Client: The target is ribosomal RNA large subunit methyltransferase H, a bacterial enzyme that methylates the large ribosomal subunit's RNA; the sequence here may be one domain of it. The binder is a 63-residue minibinder.
Target sequence: MKPIRLIVIGQTKAPYFRDACAHYLDALRRYLPAEEVVVRDGKSADPARRKAEEAKSLLARLGPRDFLVVLDEHGHSLPSRELAGKLRGMIEDPGRAPCFVVGGAFGLDAIVLARADCTLALGPGTLPHELARVVLYEQLYRAAAINAGAPYHH
Starting binder sequence: MPSPIEIVRAFDDRLDFFERELREAEARGDAAEAELWRRLLEEFGGLYDRFMADVRERRRRRR

Predicted starting complex, target first:
Amino acid sequence: MKPIRLIVIGQTKAPYFRDACAHYLDALRRYLPAEEVVVRDGKSADPARRKAEEAKSLLARLGPRDFLVVLDEHGHSLPSRELAGKLRGMIEDPGRAPCFVVGGAFGLDAIVLARADCTLALGPGTLPHELARVVLYEQLYRAAAINAGAPYHH
Amino acid sequence: MPSPIEIVRAFDDRLDFFERELREAEARGDAAEAELWRRLLEEFGGLYDRFMADVRERRRRRR
Repeated sequence: MKPIRLIVIGQTKAPYFRDACAHYLDALRRYLPAEEVVVRDGKSADPARRKAEEAKSLLARLGPRDFLVVLDEHGHSLPSRELAGKLRGMIEDPGRAPCFVVGGAFGLDAIVLARADCTLALGPGTLPHELARVVLYEQLYRAAAINAGAPYHH
Repeated sequence: MPSPIEIVRAFDDRLDFFERELREAEARGDAAEAELWRRLLEEFGGLYDRFMADVRERRRRRR
């Protein structure tokens, strides 16, 4: 099985968010292969140029057949149970390993959104990008646990 | 950077969702699923507490 890729822009800085991301990534890995891919923050002082730099680096990590899921506040908003079902279906597909992308502090360049196979919102309004990472990792762990008939550990 | 209020709302939404799913799993008698939601509720509650402690510490330093 190809690993699920969790693509983030820049390292998680707040210790509590970093610890939570590590916790849920470790938990997810007990069910299926997964890896975090850290794309370097753009260097430009101009936010638009920074986003473009980050987008170029991110897209260079993708092949033409990768299934790209983008987490964006303007993405398709689903009730929480429907979102869980959608994520479960994505991680069950043996034909392709999905790539999940969470934007950096400045969001994502339009060219990433145009490449996306699916664009989802993770909840009401704007999440800070590091909390969005935690929520994504938690949701993927939960989806994997439900698919496997978990929970098995206390 | 989002305001602390926006972050609190996001935490509240996630905790409310977990609580609703826990109640529904308990009503169905699905002990395995209920344990999953209970664990997530506890874990995100702890994360929220750490976030709020950081917010309070930053405010104390600015006074």
What does the site look like, and how firm is the evidence?

Consultant: Every structure and every verdict on binding here comes from a prediction model, and none is measured at the bench. The site is mostly helical. One patch holds the target's Y16, F17, D19, A20, H23 and Y24; another holds its L131, V134, V135, E138, Y141, R142, A145 and I146. Loops add its G123, P124, L127, P128 and G149. In the starting model, the binder's helix 2 lies along both patches: L36, L40, F44, L47 and F51 supply greasy contacts, while E43, R50 and D54 supply polar ones. Helix 1 adds I7, F11 and R14. This design is the first incumbent.

Client: Take R39Q first. What does R39 do?

Consultant: R39, on helix 2, only grazes the target's Y141 and H154. The change is predicted to impair binding, so the incumbent stays. Q39 still brushes Y141 but not H154. Elsewhere, binder R14 loses its salt bridge to the target's E138, and L36 loses I146. So little changes at position 39 itself that the local contacts hardly explain the result.

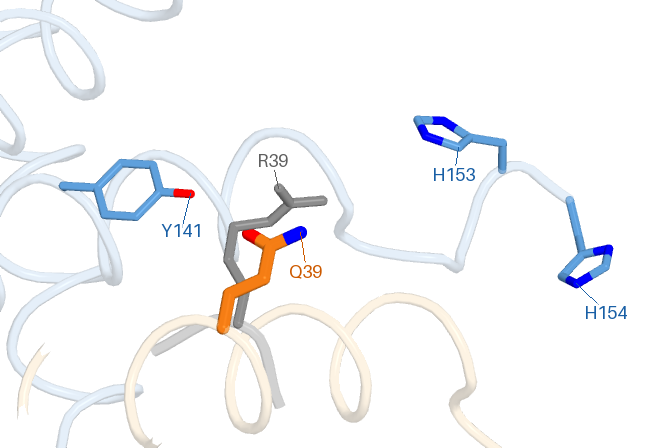
R39Q on the binder, near Y141, H153 and H154 of the target, with the old side chain in gray, the new one in orange and the target residues in blue. Dashes in these pictures mark polar contacts in a single prediction; the text counts only contacts that most of the models share.

Client: And D54N, further along helix 2?

Consultant: D54 hydrogen-bonds to the target's Y16 and also packs against it. D54N is predicted to diminish binding, and the incumbent is kept. N54 still packs on Y16, but the hydrogen bond is gone. Helix 1 also loses contacts, including R14's salt bridge to the target's E138. Asparagine is about the same size, so the missing negative charge is a plausible cause.

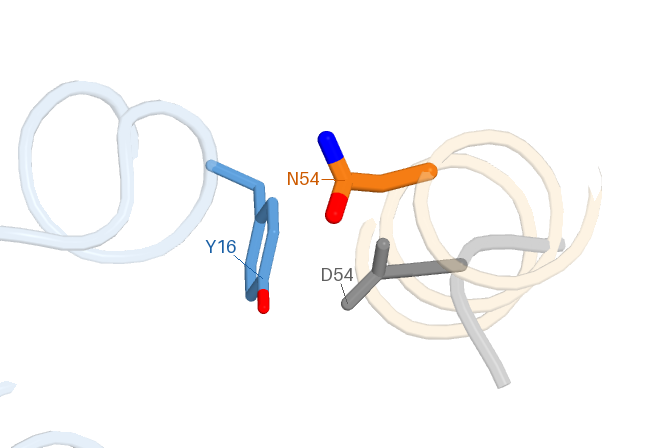
D54N on the binder, beside Y16 of the target.

Client: What about E43L, in the middle of helix 2?

Consultant: E43 hydrogen-bonds to the target's H23 and Y24 and rests against both. With leucine there, binding is predicted to be impaired severely, and the incumbent remains. The model no longer places the binder with confidence, so there are no new contacts to read. Leucine cannot form those hydrogen bonds, and its modest greasy side chain probably does not make up for them.

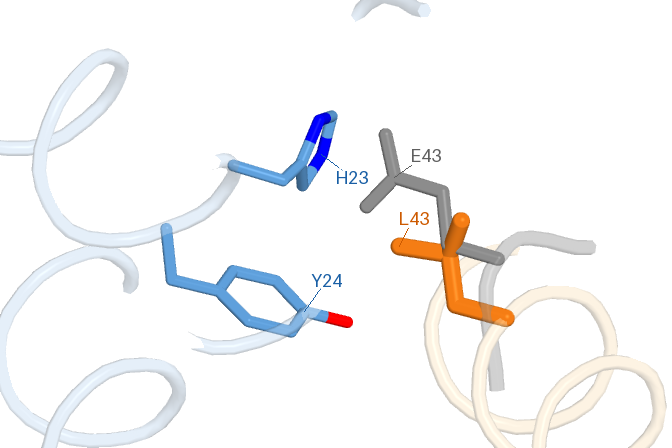
E43L on the binder, beside H23 and Y24 of the target.

Client: The next candidate joins four changes, R14K/E35Q/F44Y/L47W. What is at stake?

Consultant: R14 packs on the target's V135 and pairs with its E138, though it also sits near the like-charged R142. E35 merely skims P151 and H154. F44 packs on Y24, V134 and E138, and L47 on Y16, F17 and A20, all on the target. The set is predicted to diminish binding by a wide margin, so it is not carried forward. The predicted pose is too uncertain to yield contacts. Tryptophan is much bulkier than leucine and may crowd position 47, but nothing here separates the four changes.

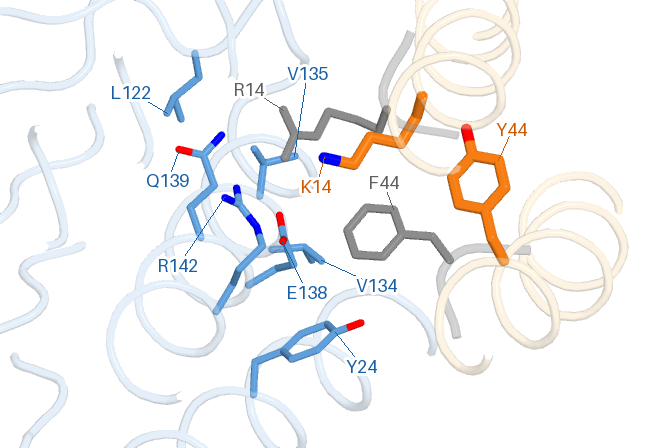
R14K and F44Y laid onto the earlier design's pose, near Y24, L122, V134, V135, E138, Q139 and R142 of the target.

Client: Then F17D/E35H/F44T/L47K?

Consultant: Binder F17 lightly touches the target's S80 and R142, and E35 is just as marginal against P151 and H154. F44 and L47 do the heavier packing described above. Here too the predicted loss of binding is large, and the incumbent holds. No reliable placement emerges. Threonine and lysine put polarity and charge where F44 and L47 offer greasy surface, which is a likely problem, though the blame cannot be divided.

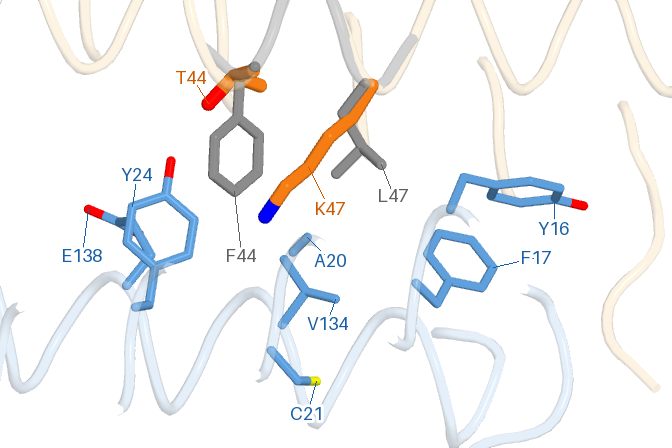
L47K and F44T laid onto the earlier design's pose, near Y16, F17, A20, C21, Y24, V134 and E138 of the target.

Client: How about P2I/I7L/F11Y/F51V, which touches both ends of the interface?

Consultant: P2 and I7 both pack on the target's P128, F11 on its L131 and F51 on its Y16. The combination is predicted to impair binding badly, leaving the incumbent in place. Once more the model gives no trustworthy pose. Valine offers Y16 less surface than phenylalanine, which may contribute, but the four changes are not tested apart.

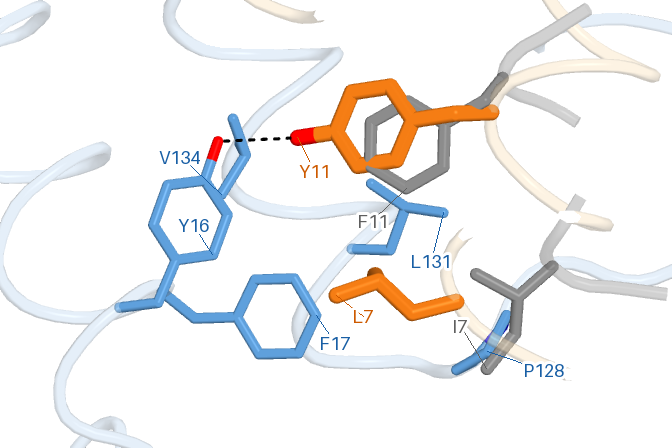
F11Y and I7L on the binder, near Y16, F17, P128, L131 and V134 of the target.

Client: E24D keeps the charge. Does E24 touch anything?

Consultant: E24, on helix 1, has no steady contact with the target. The change is predicted to leave binding about where it was, so the incumbent is retained. D24 makes no steady contact either. A few contacts shift elsewhere: R39 gains the target's Y152, L36 loses Y141 and L40 loses R142. Keeping the same charge at a position off the interface plausibly costs little.

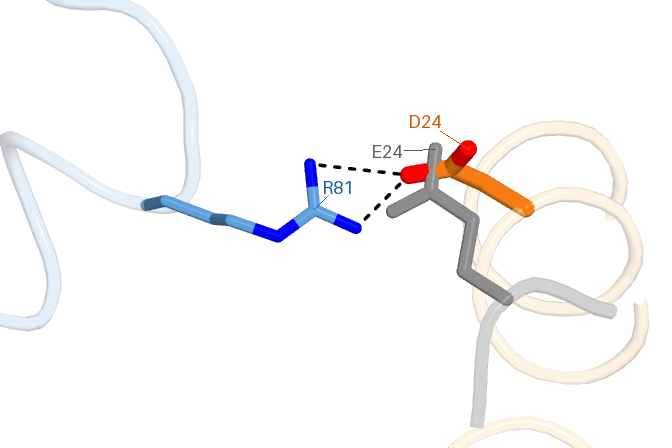
E24D on the binder, with R81 of the target.

Client: And A32L, near the start of helix 2?

Consultant: A32 just reaches the target's G149, A150 and P151. A32L is predicted to boost binding strongly, and it becomes the new incumbent. L32 now packs on all three residues. Helix 1 shifts as well: A10 packs on the target's P128, while R14 gives up V135 and E138, packs on G123 and hydrogen-bonds to the backbone of P124. The larger greasy side chain probably fills space that alanine leaves open.

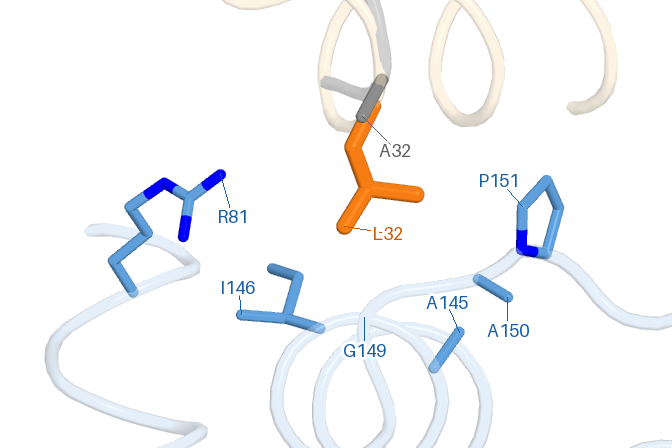
A32L, with the old binder laid onto the new pose, near R81, A145, I146, G149, A150 and P151 of the target.

Client: With L32 in place, what does F17E do?

Consultant: In this incumbent, binder F17 packs on the target's G123 and P124. F17E is predicted to diminish binding sharply, and the incumbent stands. E17 hydrogen-bonds to the target's S80 instead, and the packing on G123 and P124 disappears. A10 also loses P128, and R14 loses both G123 and the P124 backbone. One new hydrogen bond seems a poor trade for an aromatic ring packed on that loop.

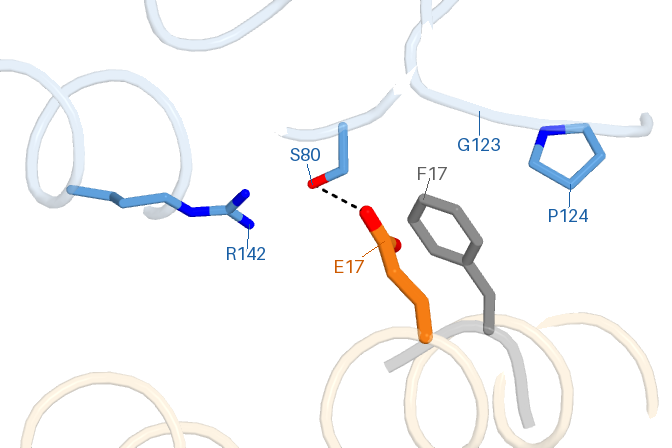
F17E on the binder, near S80, G123, P124 and R142 of the target.

Client: F17I keeps the position greasy. Is that different?

Consultant: The same packing on the target's G123 and P124 is at stake. F17I, too, is predicted to impair binding heavily, so the incumbent is unchanged. I17 only brushes S80. R14 again lets go of G123 and P124, and L32 loses A150, although L40 and F44 both gain Y24. Isoleucine is greasy but smaller and not aromatic, so size or the ring itself may matter here.

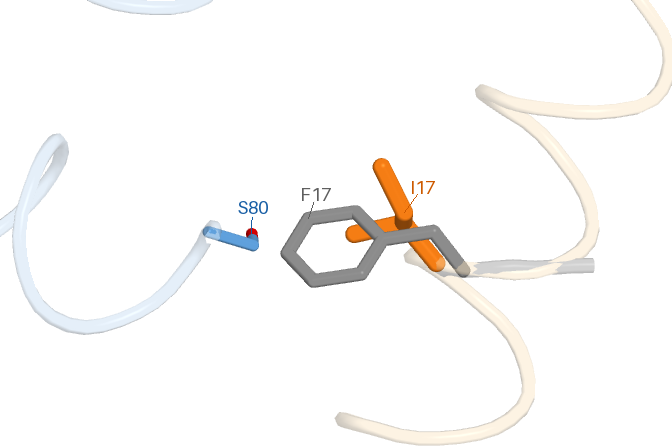
F17I, with the old binder laid onto the new pose, near S80 of the target.

Client: Next is D30E/E35R/F44I/R50Y.

Consultant: D30, in the loop between the helices, forms a salt bridge with the target's R81. E35 barely meets P151. F44 now packs on L131 and V135, and R50 packs on Y16 and pairs with D19. The group is predicted to diminish binding greatly, and the incumbent stays. No confident pose survives to show new contacts. Tyrosine cannot keep R50's salt bridge to D19, a likely cost, but the changes arrive together.

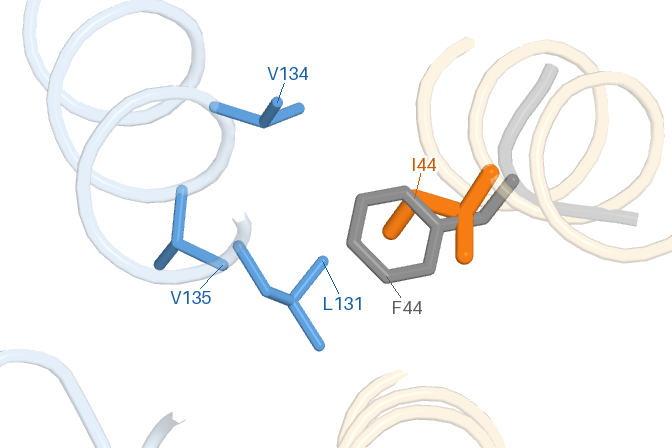
F44I laid onto the earlier design's pose, near L131, V134 and V135 of the target.

Client: F18Y adds only a hydroxyl group. Does F18 matter?

Consultant: In this incumbent, F18 has no steady contact with the target. Even so, F18Y is predicted to improve binding, and it becomes the incumbent. Y18 makes only a glancing contact with the target's V135. Meanwhile R14 loses G123, and E33 loses a hydrogen bond to S80. The contacts do not explain the gain.

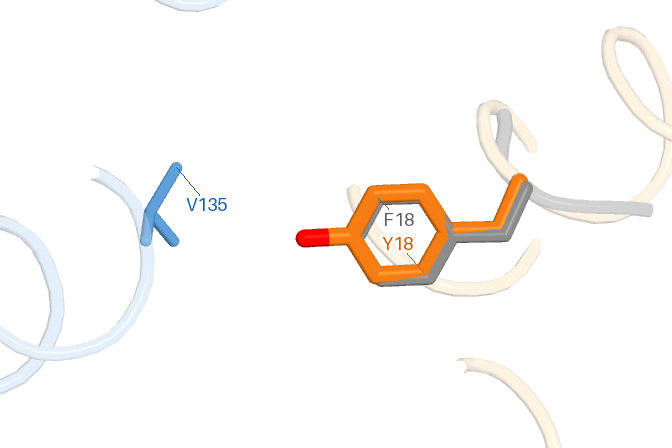
F18Y on the binder, beside V135 of the target.

Client: What does F51L do at the Y16 end?

Consultant: F51 packs on the target's Y16. The change is predicted to impair binding, so the incumbent is kept. L51 still packs on Y16. Around it, I7 gains the target's F17, L36 gains Y152, and F44 swaps L131 for Y24. Losing the aromatic ring against Y16 is the likeliest cost.

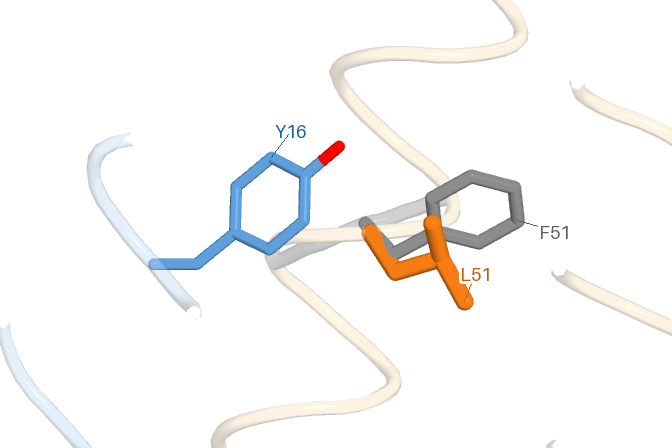
F51L on the binder, beside Y16 of the target.

Client: And L36F/W37I/L40N/F51M, all on helix 2?

Consultant: L36 packs on the target's Y141, R142 and A145, and its backbone hydrogen-bonds to R142. W37 packs on R142, L40 on E138 and F51 on Y16. Together the changes are predicted to diminish binding a great deal, and the incumbent holds. F36 reaches further, adding P151 and Y152, but the backbone hydrogen bond is lost. I37 hardly meets R142, while N40 and M51 keep their partners. E21 even gains a salt bridge to R142. Isoleucine has no aromatic ring to lay against R142, which may hurt, but the set hides each change's share.

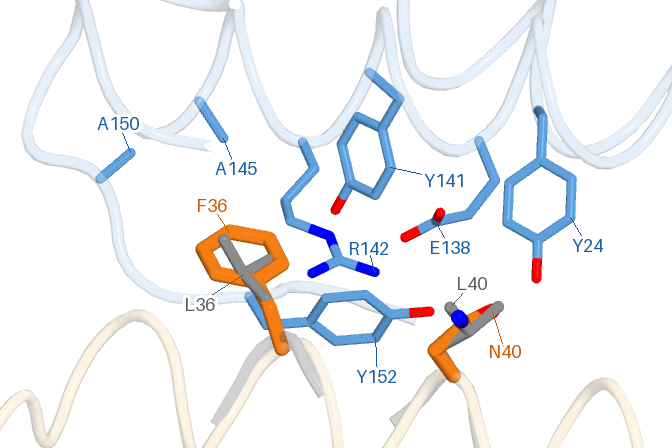
L36F and L40N on the binder, near Y24, E138, Y141, R142, A145, A150 and Y152 of the target.

Client: Position 43 comes up again, now as E43F.

Consultant: E43 still hydrogen-bonds to the target's H23 and Y24. E43F is predicted to make little difference to binding, so the incumbent stays. F43 packs on A20, H23 and Y24, and F44 gains V134. Broad aromatic packing plausibly makes up for the lost hydrogen bonds.

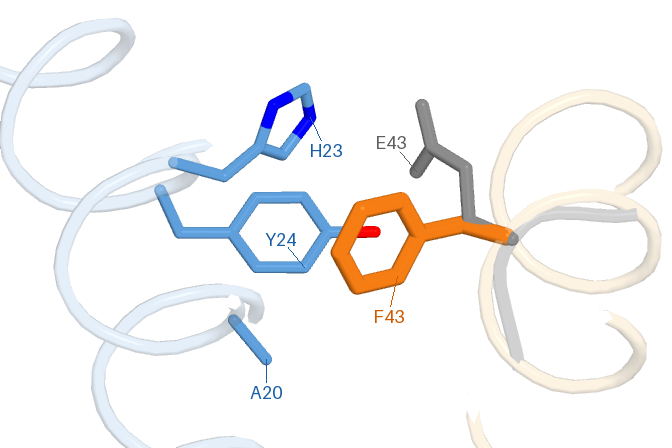
E43F on the binder, near A20, H23 and Y24 of the target.

Client: Now I7T/R14L/W37H/E43F, which includes that same change.

Consultant: I7 packs on the target's P128. R14 packs on L127 and V135 and hydrogen-bonds to the backbone of L122. W37 packs on R142, and E43 is as before. The set is predicted to improve binding and becomes the incumbent. T7 only skims F17 and P128. L14 packs on L127, L131 and V135, H37 packs on and hydrogen-bonds to R142, and F43 packs as it does alone. E21 gains a salt bridge to R142. Leucine suits the greasy surface around position 14, a likely help. E43F alone changes little, but the other three are not separated.

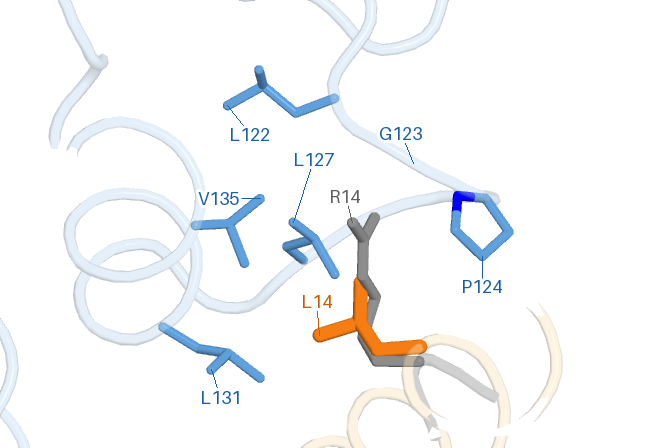
R14L on the binder, near L122, G123, P124, L127, L131 and V135 of the target.

Client: Which design is best overall?

Consultant: This one, with I7T/R14L/F18Y/A32L/W37H/E43F relative to the start. It is predicted to bind far better than the starting design, with a confident modelled interface.
Best design: MPSPIETVRAFDDLLDFYERELREAEARGDALEAELHRRLLEFFGGLYDRFMADVRERRRRRR

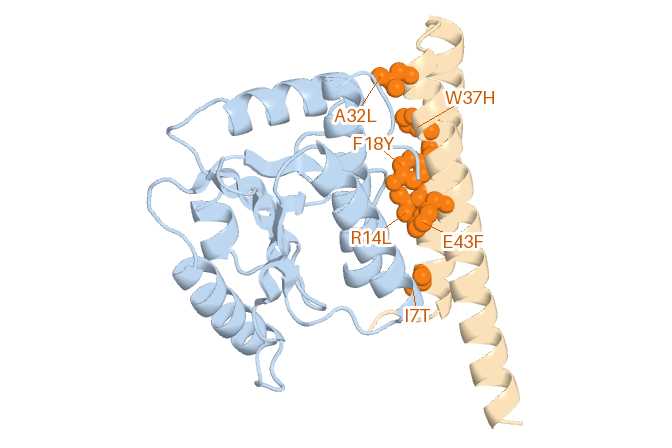
The whole complex, target in pale blue and binder in pale orange, with the side chains that differ from the start as orange spheres.

Client: So what does this target want from a binder?

Consultant: The predictions favor a greasy, partly aromatic helix 2 with polar contacts at its edges. Position 32 wants a side chain larger than alanine, and leucine serves well by G149. Position 17 wants phenylalanine against G123 and P124; glutamate and isoleucine each cost a lot alone. Position 51 favors phenylalanine on Y16, and position 54 favors aspartate over asparagine. Position 43 accepts glutamate or phenylalanine, but not leucine.

Other lessons are softer. F44 and L47 sit in greasy contacts, and every replacement tried there belongs to a losing set. The same holds for R50, which pairs with D19, and D30, which pairs with R81, so keeping all four is prudent. Leucine at 14 and histidine at 37 come with a gain, but only in company. Tyrosine at 18 helps and glutamine at 39 hurts, for reasons the contacts leave unclear. Above all, avoid trading packed aromatic rings for charge or for smaller side chains.